# Reading a Minibinder Interface on a Streptococcus Acyl-CoA N-Acyltransferase

The target is an acyl-CoA N-acyltransferase from Streptococcus.

Target sequence: MAEQEVIIEEAQPSDAKALIDLLNQVNAETDFIILEKNLSLDDMQTFLRTRAEVLNEICLVVRVGSELAGVLNIVSTNSPQTNHIGDIFIALQEKYWGYGLGSLLMEVALDWAEQMPMIRRLELTVQARNSRAVHLYEKFGFKIEAMKERGAKTKDGEFLDVYLMSRLID

Starting binder sequence: MSVRMIRLAEGGFAVLIIVPPGKGKSRPEYSALAVIVPDDDEEAAREALRELLDSPRFARFLERVKERFGLTDEEIEELVARLR

Predicted starting complex, target first:
């Protein structure tokens, strides 16, 4: 880990295949995320291209050496009534947990959000049982606003509670 | 174009390069190189930064940024000067 480069950068359309592979890998490793089964290369390329064209959205990746280790994505809306809200999604390969990469992604994302006059609220959902992720978000000033009972379920059909968490940007 | 160092909560630092919107872009773009140093202090971080700036690791990062954003050698030299 110490000998490899750790780089944060915005995902480009050329990263689409690697990003699909990352999301499929994380989905195979955990029940913490929910993915569409039909992640097409074309759809991902279009998604990545359009994120770079809007003021209130960003897609950051973390690379360790040549490998794409994780992603942090923030999406919003075109509605002037809600375009100040960023919705965060984070995914990291399990082999890269415990090295502070989630914190690194969050620090860069927060720097971006604080520089963007449009973003005034960041929010996310997270399974209540995912203590590592909840702890990460609380460390960065997110607060639990609500719990959605039976907000998700495992691949085996077990129901899971989900937190709605948020942080304001002033 | 700006550059700054941020301290990491886990220890260490990241060098952030923020590039103004180019052709067809609506917002600034980010690139960062991170050095994770558990339990460091401000002095240790400054020493690590000085070592990083002279390293092949940093040179490779700058070439990546240069290619990605179409920067000139002069623009890269200005970024490095701001960090020293």
């Amino acid at each position: 880990m110490a000998e490899q480069e750790v780089i944060i950068e915005e995902a480009q359309p050329s990263d689409a295949k690697a990003l699909i592979d990352l999301l499929n890998q994380v989905n195979a490793e955990t029940d913490f995320i929910i993915l569409e089964k039909n992640l097409s290369l074309d759809d991902m390329q279009t998604f990545l291209r359009t994120r770079a064209e809007v003021l209130n959205e960003i897609c950051l990746v973390v690379r360790v050496g040549s490998e794409l280790a994780g992603v942090l994505n923030i999406v919003s809306t075109n509605s002037p009534q809600t375009n100040h809200i960023g919705d965060i999604f984070i995914a990291l390969q399990e082999k890269y947990w415990g090295y502070g990469l989630g914190s690194l992604l969050m620090e860069v994302a927060l720097d971006w959000a604080e520089q963007m006059p449009m973003i005034r609220r960041l929010e996310l959902t997270v399974q209540a049982r995912n203590s590592r992720a909840v702890h990460l978000y609380e460390k960065f000033g997110f607060k639990i606003e609500a719990m959605k009972e039976r907000g998700a379920k495992t691949k085996d059909g077990e129901f899971l509670d989900v937190y709605l968490m948020s942080r304001l940007i002033d | 174009m700006s550059v700054r160092m941020i301290r990491l909560a886990e220890g260490g630092f990241a060098v952030l390069i923020i590039v103004p919107p180019g052709k067809g872009k609506s917002r600034p773009e980010y690139s960062a190189l991170a050095v994770i140093v558990p339990d460091d202090d401000e002095e240790a971080a400054r020493e690590a930064l000085r070592e990083l700036l002279d390293s092949p690791r940093f040179a490779r990062f700058l070439e990546r940024v240069k290619e990605r954003f179409g920067l000139t050698d002069e623009e890269i030299e200005e970024l490095v000067a701001r960090l020293r």

Everything below, structures and outcomes alike, was computed rather than measured: the outcomes are predictions of binding, drawn from how a model judged each interface.

## The Arg27 loop, the third strand and the second helix

Round 1 combined R27L, Y30Q and F61D. Binding with these mutations was predicted to worsen by a wide margin. In the starting binder, loop residue Arg27 formed a salt bridge with the target's Glu10 and packed against its Leu55, Ile58 and Trp112. Tyr30, on the third strand, hydrogen-bonded to target Asp111, and Phe61, on the second helix, covered target Ile7. The model could not place the variant reliably, so its new contacts cannot be read. One likely cost is that leucine has no charge to pair with Glu10, but the three changes cannot be separated. The starting binder remained the working design.

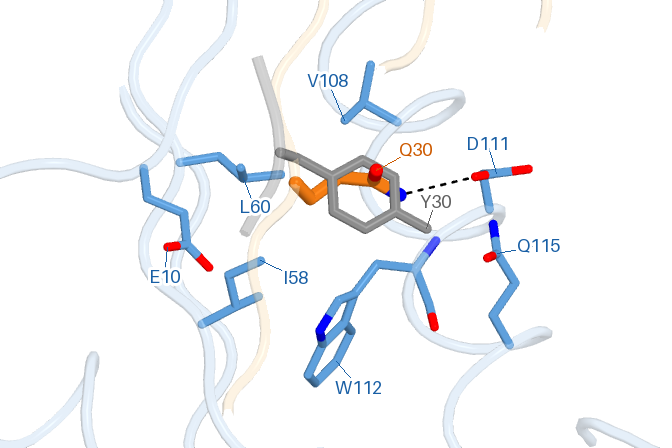
Close-up of Y30Q, with the old side chain in gray, the new one in orange and target residues, including Glu10, Asp111 and Trp112, in blue. Dashes in these pictures mark polar contacts in a single prediction; the description keeps to bonds found in a majority of the models.

Round 2 tested V35I alone. This mutation may render the binder far less potent at binding the target than the working design, according to the prediction. Val35 sits on the third strand and had no lasting contact with the target; neither did Ile35. The losses appeared elsewhere on the binder: Ser26 no longer packed on target Leu55, Arg27 let go of Ile58, and Tyr30 lost its backbone hydrogen bond to Glu10. The contacts do not explain why so small a change cost so much. The working design was unchanged.

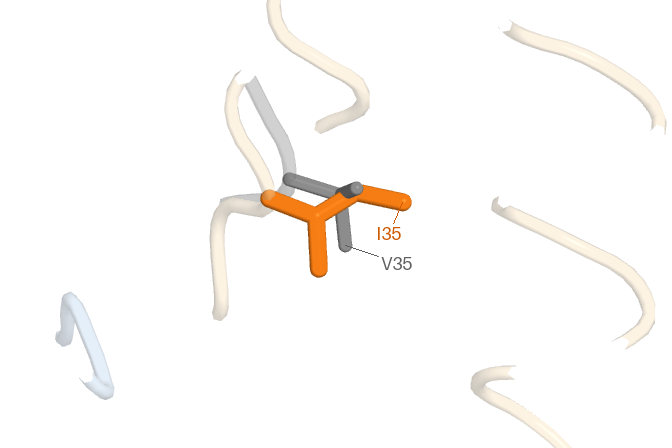
Close-up of V35I, where no target residue is close enough to be drawn.

Round 3 brought together R27E, A34F and E78A. Next to the working design, this variant was predicted to bind the target much worse. Arg27 had the salt bridge described above. Ala34, on the third strand, shared a backbone hydrogen bond with target Val6 and packed on Val6 and Leu104, while Glu78, on the third helix, had no steady contact. No dependable pose emerged. Glu27 would put a negative charge where a positive one had paired with Glu10, which probably hurt, though its share of the loss is unknown. The variant was set aside.

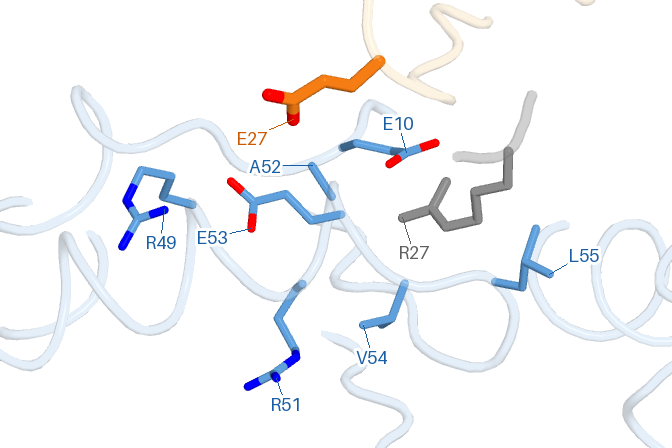
Close-up of R27E, laid onto the earlier design's pose, with target residues Glu10, Glu53 and Leu55 among those drawn.

## The acidic edge near Glu10 and Glu53

Round 4 joined P21V, S26K, E29F and R82E. The complex between the target and this variant was predicted to be tighter than that of the working design. In the loop, Ser26 had hydrogen-bonded to the backbone of target Glu53; Lys26 formed a salt bridge with Glu53 instead. On the third strand, Glu29 had sat close to target Glu10, like charge beside like; Phe29 packed on Glu10 and Ala52. Residues 21 and 82 touched nothing steadily before or after. Better charge matching may have helped, but the gain belongs to the set. All four mutations were carried forward as the new working design.

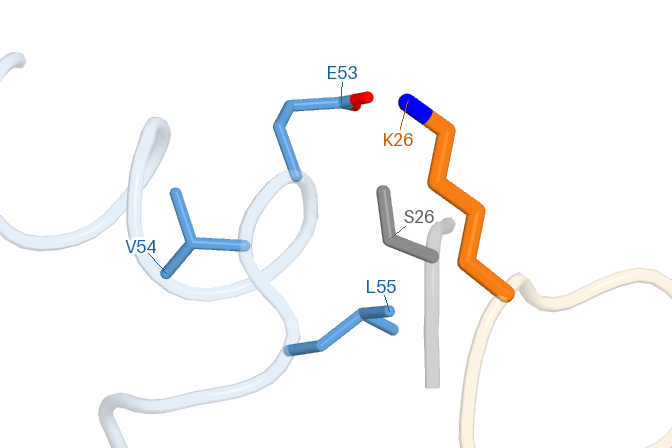
Close-up of S26K, with target residues Glu53, Val54 and Leu55 drawn.

## The first and third strands

Round 5 introduced R7Y, S31V and A34Y. The variant was predicted to lose a great deal of affinity. Arg7, on the first strand, had used its backbone to hydrogen-bond to target Lys139. Ser31 only grazed target Ile8 and Glu9, and Ala34 kept its place against Val6 and Leu104. The model found no convincing arrangement for the new side chains. Tyrosine is far bulkier than alanine and may have crowded position 34, although the other two changes could have contributed. The working design stood.

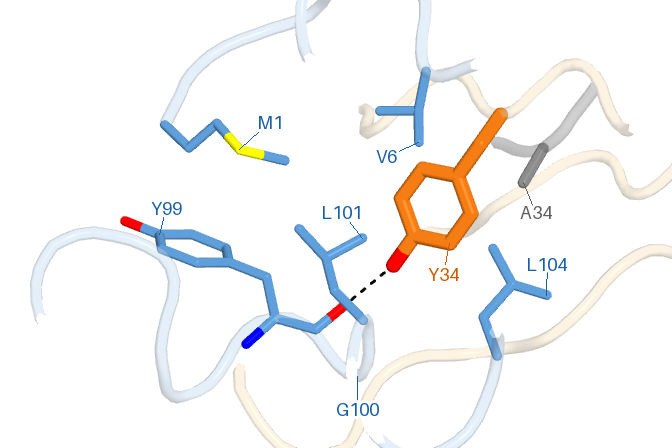
Close-up of A34Y, with target residues Val6, Tyr99 and Leu104 among those drawn.

Round 6 tried I6L, E10L, A32V and L33Q. With these mutations, the binder was predicted to bind the target far less readily. Ile6, on the first strand, had packed on target Glu107. The binder's own Glu10, in the loop that follows, had formed a salt bridge with target Arg132. Ala32 had shared a backbone hydrogen bond with target Ile8, and Leu33 had brushed past Glu5, Val6 and Ile7. The new pose was too uncertain to interpret. Leucine at position 10 could not keep the charge pairing, a plausible part of the loss. Nothing was carried forward.

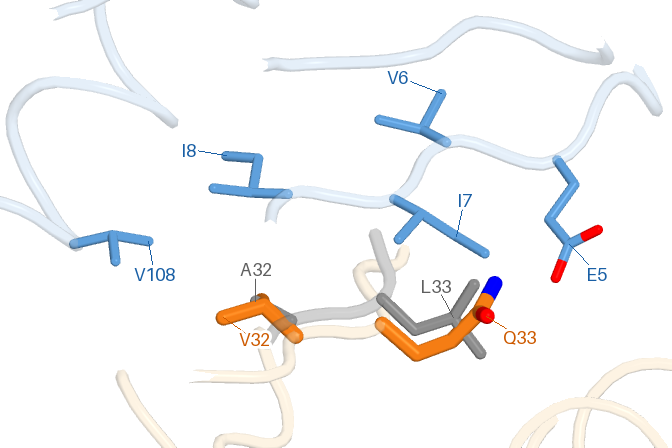
Close-up of A32V and L33Q, with target residues Glu5, Val6, Ile7 and Ile8 among those drawn.

Round 7 put in R4S, V35I, P38R and R60Q. Binding with this set was predicted to worsen, plainly but less severely than in the previous round. Arg4, on the first strand, had formed salt bridges with target Glu107 and Asp111; Ser4 kept only a hydrogen bond and some packing at Glu107. On the second helix, Arg60 lost its salt bridge with target Glu5, although neighboring Arg57 gained one. Arg38 picked up a backbone hydrogen bond with target Ala2 and packed on Tyr99, while Ile35 packed on Glu3 and Glu5. Loss of positive charge at positions 4 and 60 may have outweighed these gains. The working design was kept.

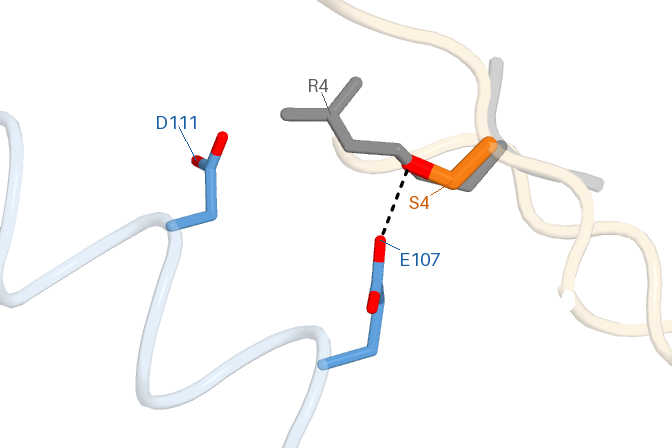
Close-up of R4S, with target residues Glu107 and Asp111 drawn.

Round 8 combined S31I, A34Y, I36F and R68I. Together they may render the binder far less potent than the working design, by the model's prediction. Ala34 had its usual backbone bond with Val6, and Ile36, farther along the third strand, lightly touched target Ala2, Tyr99 and Leu104. On the second helix, Arg68 had formed a salt bridge with target Glu9. No trustworthy pose was found. The large aromatic rings at 34 and 36 may have been hard to fit, but the set does not show which change mattered. The variant was dropped.

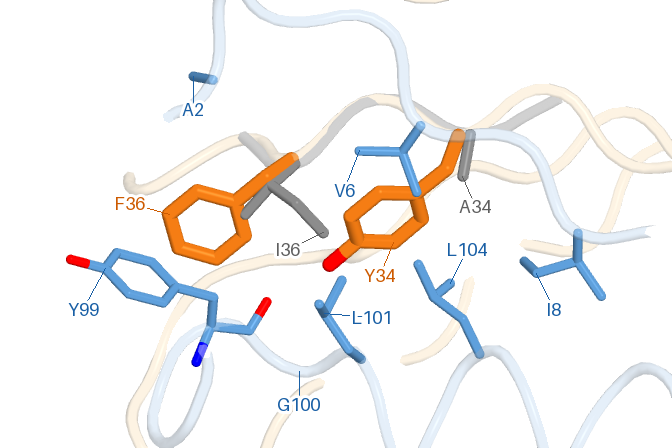
Close-up of A34Y and I36F, laid onto the earlier design's pose, with target residues Val6, Tyr99 and Leu104 among those drawn.

## Around Arg27 and the binder's Glu10

Round 9 paired R27M with A34V and F61Y. Next to the working design, the variant was predicted to bind much worse. Met27 made no steady contact, losing Arg27's salt bridge with target Glu10. Val34 kept the backbone bond with Val6 but packed on Ile8 rather than Leu104, and Tyr61 still covered Ile7. The whole pose shifted, and Arg7 lost its backbone bond to Lys139. Methionine's lack of charge is a likely contributor, though not an isolated one. The working design did not change.

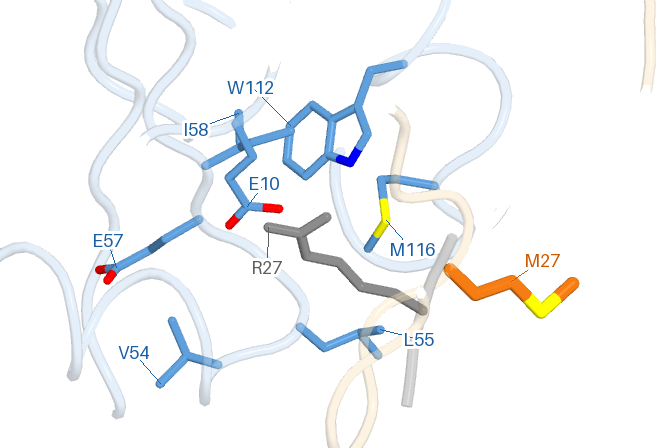
Close-up of R27M, with target residues Glu10, Leu55, Trp112 and Met116 among those drawn.

Round 10 assembled R27F, F29L, A32D and R57H. The resulting complex was predicted to be far looser than that of the working design. Phe27 held no steady contact, and Leu29 merely skimmed target Glu10, where Phe29 had packed on both Glu10 and Ala52. Asp32 retained the backbone bond with Ile8, and His57 hydrogen-bonded to target Glu5. The pose moved, bringing the binder's Glu10 new hydrogen bonds at Gly100 and Ser103. Phenylalanine, like methionine, cannot replace Arg27's charge, which may account for some of the loss. The working design survived intact.

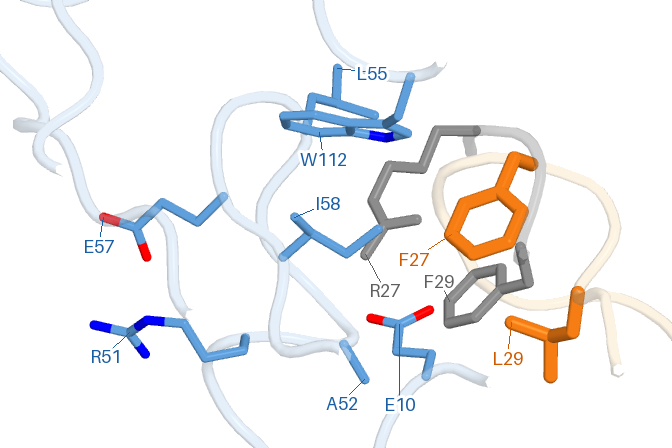
Close-up of R27F and F29L, with target residues Glu10, Ala52, Leu55 and Trp112 among those drawn.

Round 11 comprised E10L, F29Y and R60E. The variant was predicted to lose much of its affinity. Leu10 barely met target Gly100 and Ser103, and the salt bridge from Glu10 to target Arg132 was gone. Tyr29 packed on Glu10 and Ala52 just as Phe29 had. Glu60 gave up the salt bridge with target Glu5, though Arg57 formed one there. The lost charge at 10 and reversed charge at 60 probably suited the target poorly, but their effects cannot be divided. The mutations were not kept.

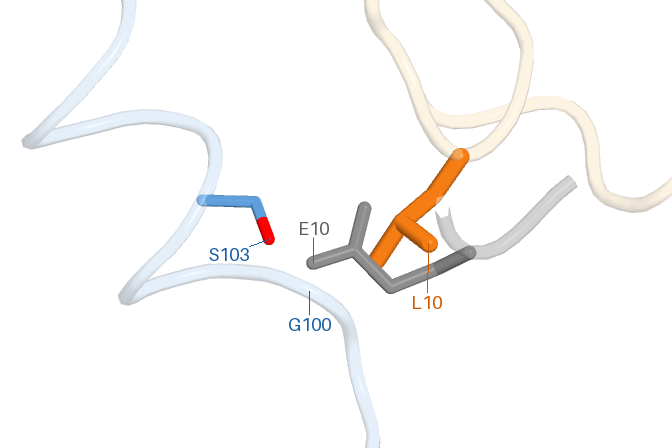
Close-up of E10L, with the old binder laid onto the new pose and target residues Gly100 and Ser103 drawn.

## Ile6, Arg68 and Phe61

Round 12 changed one residue, with I6V. The binder was then predicted to bind the target less readily, a plain loss. Val6 still packed on target Glu107, as Ile6 had. Nearby, however, Arg4 stopped packing on Glu107 and Ala34 came away from Leu104, while Leu33 gained packing on Glu5. Valine is slightly smaller than isoleucine and may have filled this part of the interface less well. Ile6 stayed in the working design.

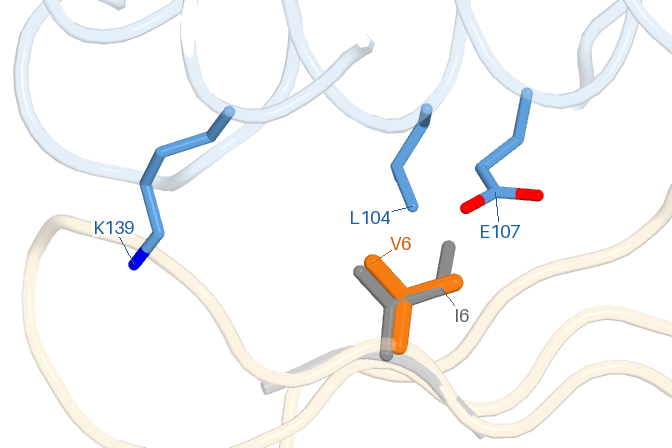
Close-up of I6V, with target residues Leu104, Glu107 and Lys139 drawn.

Round 13 examined R68N by itself. Binding with R68N was predicted to hold at about the same level. Arg68 had formed a salt bridge with target Glu9, hydrogen-bonded to the backbone of Glu10 and packed on Gln12; Asn68 did little more than graze Glu9. The contacts do not explain why losing so much cost so little. With no clear advantage, the mutation was not adopted.

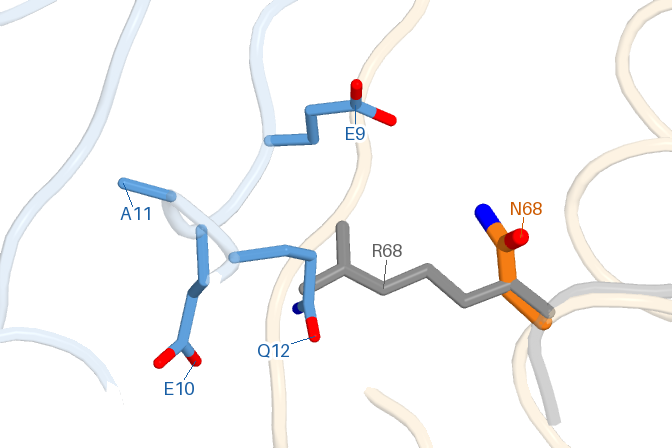
Close-up of R68N, with target residues Glu9, Glu10, Ala11 and Gln12 drawn.

Round 14 took up F61G on its own. It may render the binder far less potent than the working design, the model predicted. Phe61 had packed on target Ile7 from the second helix; Gly61 touched nothing steadily. Arg27 gained a hydrogen bond to the backbone of target Arg51, but Leu8 lost its packing on Gly100 and Ala34 its packing on Val6. Glycine has no side chain to cover greasy Ile7, a probable reason for the loss. Phe61 was retained.

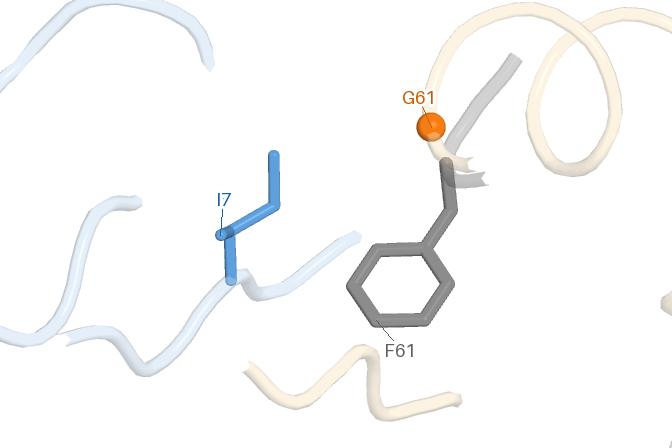
Close-up of F61G, with target residue Ile7 drawn.

## From the His135 corner to the second helix

Round 15 made the single mutation A9E. Next to the working design, the variant was predicted to bind the target better. Ala9, in the loop after the first strand, had only skimmed target His135 and Lys139. Glu9 packed on His135. Its longer, negatively charged side chain may suit this corner, where Lys139 is positive. Since nothing else was altered, the predicted gain can be assigned to A9E, which joined the working design.

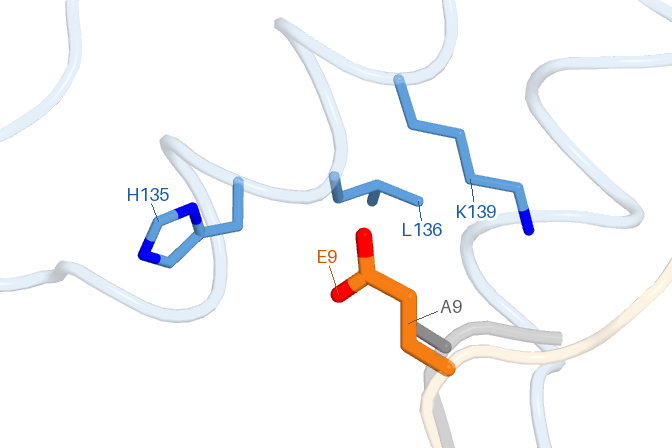
Close-up of A9E, with target residues His135, Leu136 and Lys139 drawn.

Round 16 grouped A14G, R57A and G70D. The complex was predicted to be tighter than that of the working design. Gly14, on the second strand, and Ala57, on the second helix, each touched the target less than before, at Leu104 and Glu5 respectively. Residue 70 had no steady contact either way. Elsewhere, Ile6 gained packing on Ser103, Ile36 on Tyr99, and Arg27 a hydrogen bond to the backbone of Glu57, while Leu16 lost Val108. These mixed shifts do not clearly explain the gain or identify its source. All three mutations entered the working design.

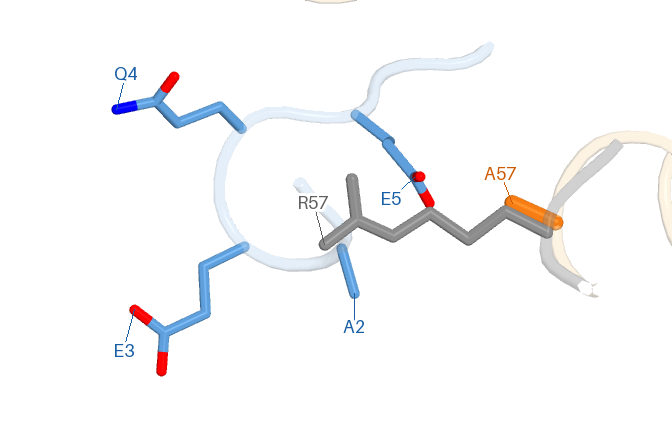
Close-up of R57A, with target residues Ala2, Glu3, Gln4 and Glu5 drawn.

## The third strand and its neighbors

Round 17 united E10Y, A34W and V35L. The variant was predicted to lose affinity heavily. Tyr10 held no steady contact. Trp34 packed widely, on target Val6, Val64, Tyr96, Tyr99 and Leu101, but its backbone bond moved from Val6 to Gln4. Leu35 packed on Met1 and Glu3. The pose shifted, and Arg7 lost its backbone bond to Lys139. Trp34's bulk may have forced the shift, though three mutations were in play. The extra packing did not rescue the prediction, and the working design stayed put.

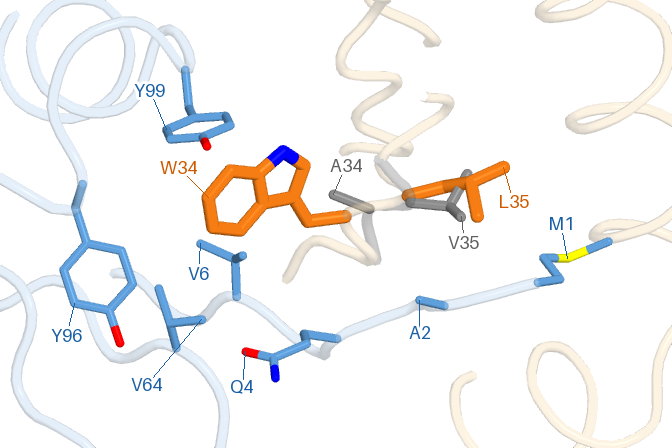
Close-up of A34W and V35L, with the old binder laid onto the new pose and target residues Gln4, Val6, Tyr96 and Tyr99 among those drawn.

Round 18 gathered L33M, A34S, P38A and S55T. With them, the binder was predicted to bind the target far less readily. Met33 packed on target Glu5 and Ile7, which Leu33 had not done. Ser34 kept the backbone bond with Val6 but lost its packing on Leu104. Tyr30's backbone bond to Glu10 also disappeared, as did Phe29's packing on Ala52. Residues 38 and 55 had no steady contacts before or after. Serine's polarity may suit greasy Leu104 less well than alanine, but the loss belongs to the group. The working design was left as it was.

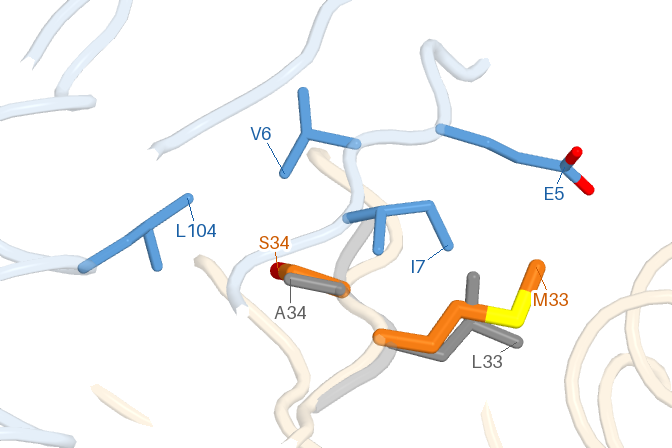
Close-up of A34S and L33M, with target residues Glu5, Val6, Ile7 and Leu104 drawn.

## The finished interface

The best design overall was therefore the one carrying P21V, S26K, E29F, R82E, A9E, A14G, R57A and G70D. It was predicted to bind far better than the starting binder.

Final binder sequence: MSVRMIRLEEGGFGVLIIVPVGKGKKRPFYSALAVIVPDDDEEAAREALRELLDSPAFARFLERVKERFDLTDEEIEELVAELR

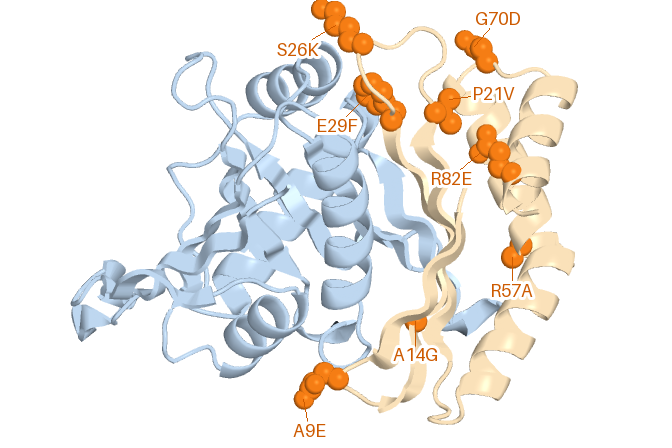
The whole final complex, with the target in pale blue, the binder in pale orange and the side chains that differ from the start as orange spheres.

## What this target wants from a binder

The predictions favor a binder that answers the target's acidic edge with positive charge. Arg27 is the central example: in the final model it pairs with target Glu10 and reaches the backbone of Val54 and Glu57. Leucine, glutamate, methionine and phenylalanine all accompanied large losses there, though always with other mutations. Lys26 opposite Glu53 and Arg4 opposite Glu107 and Asp111 fit the same pattern, again without isolated proof. Not every salt bridge counts equally: replacing Arg68 alone made little predicted difference.

Greasy side chains are favored at two tested points. Phe61 should cover target Ile7, and Ile6 should remain isoleucine beside Glu107; single mutations support both. Phe29, packing on Glu10 and Ala52, arrived with a winning group, so its own value is less certain.

At position 9, glutamate is favored near His135 and Lys139, and the final model adds a hydrogen bond to His135. The neighboring Glu10 is best left alone, since leucine and tyrosine there appeared only in sets that lost heavily.

The third strand calls for restraint. Ala34 is the safest choice beside Val6 and Leu104: larger residues and serine all came with large losses, though never alone. Val35 should also stay, since isoleucine by itself was predicted to be costly for reasons the contacts do not reveal. Above all, avoid removing Arg27's charge, emptying position 61, or assuming that more packing means better binding.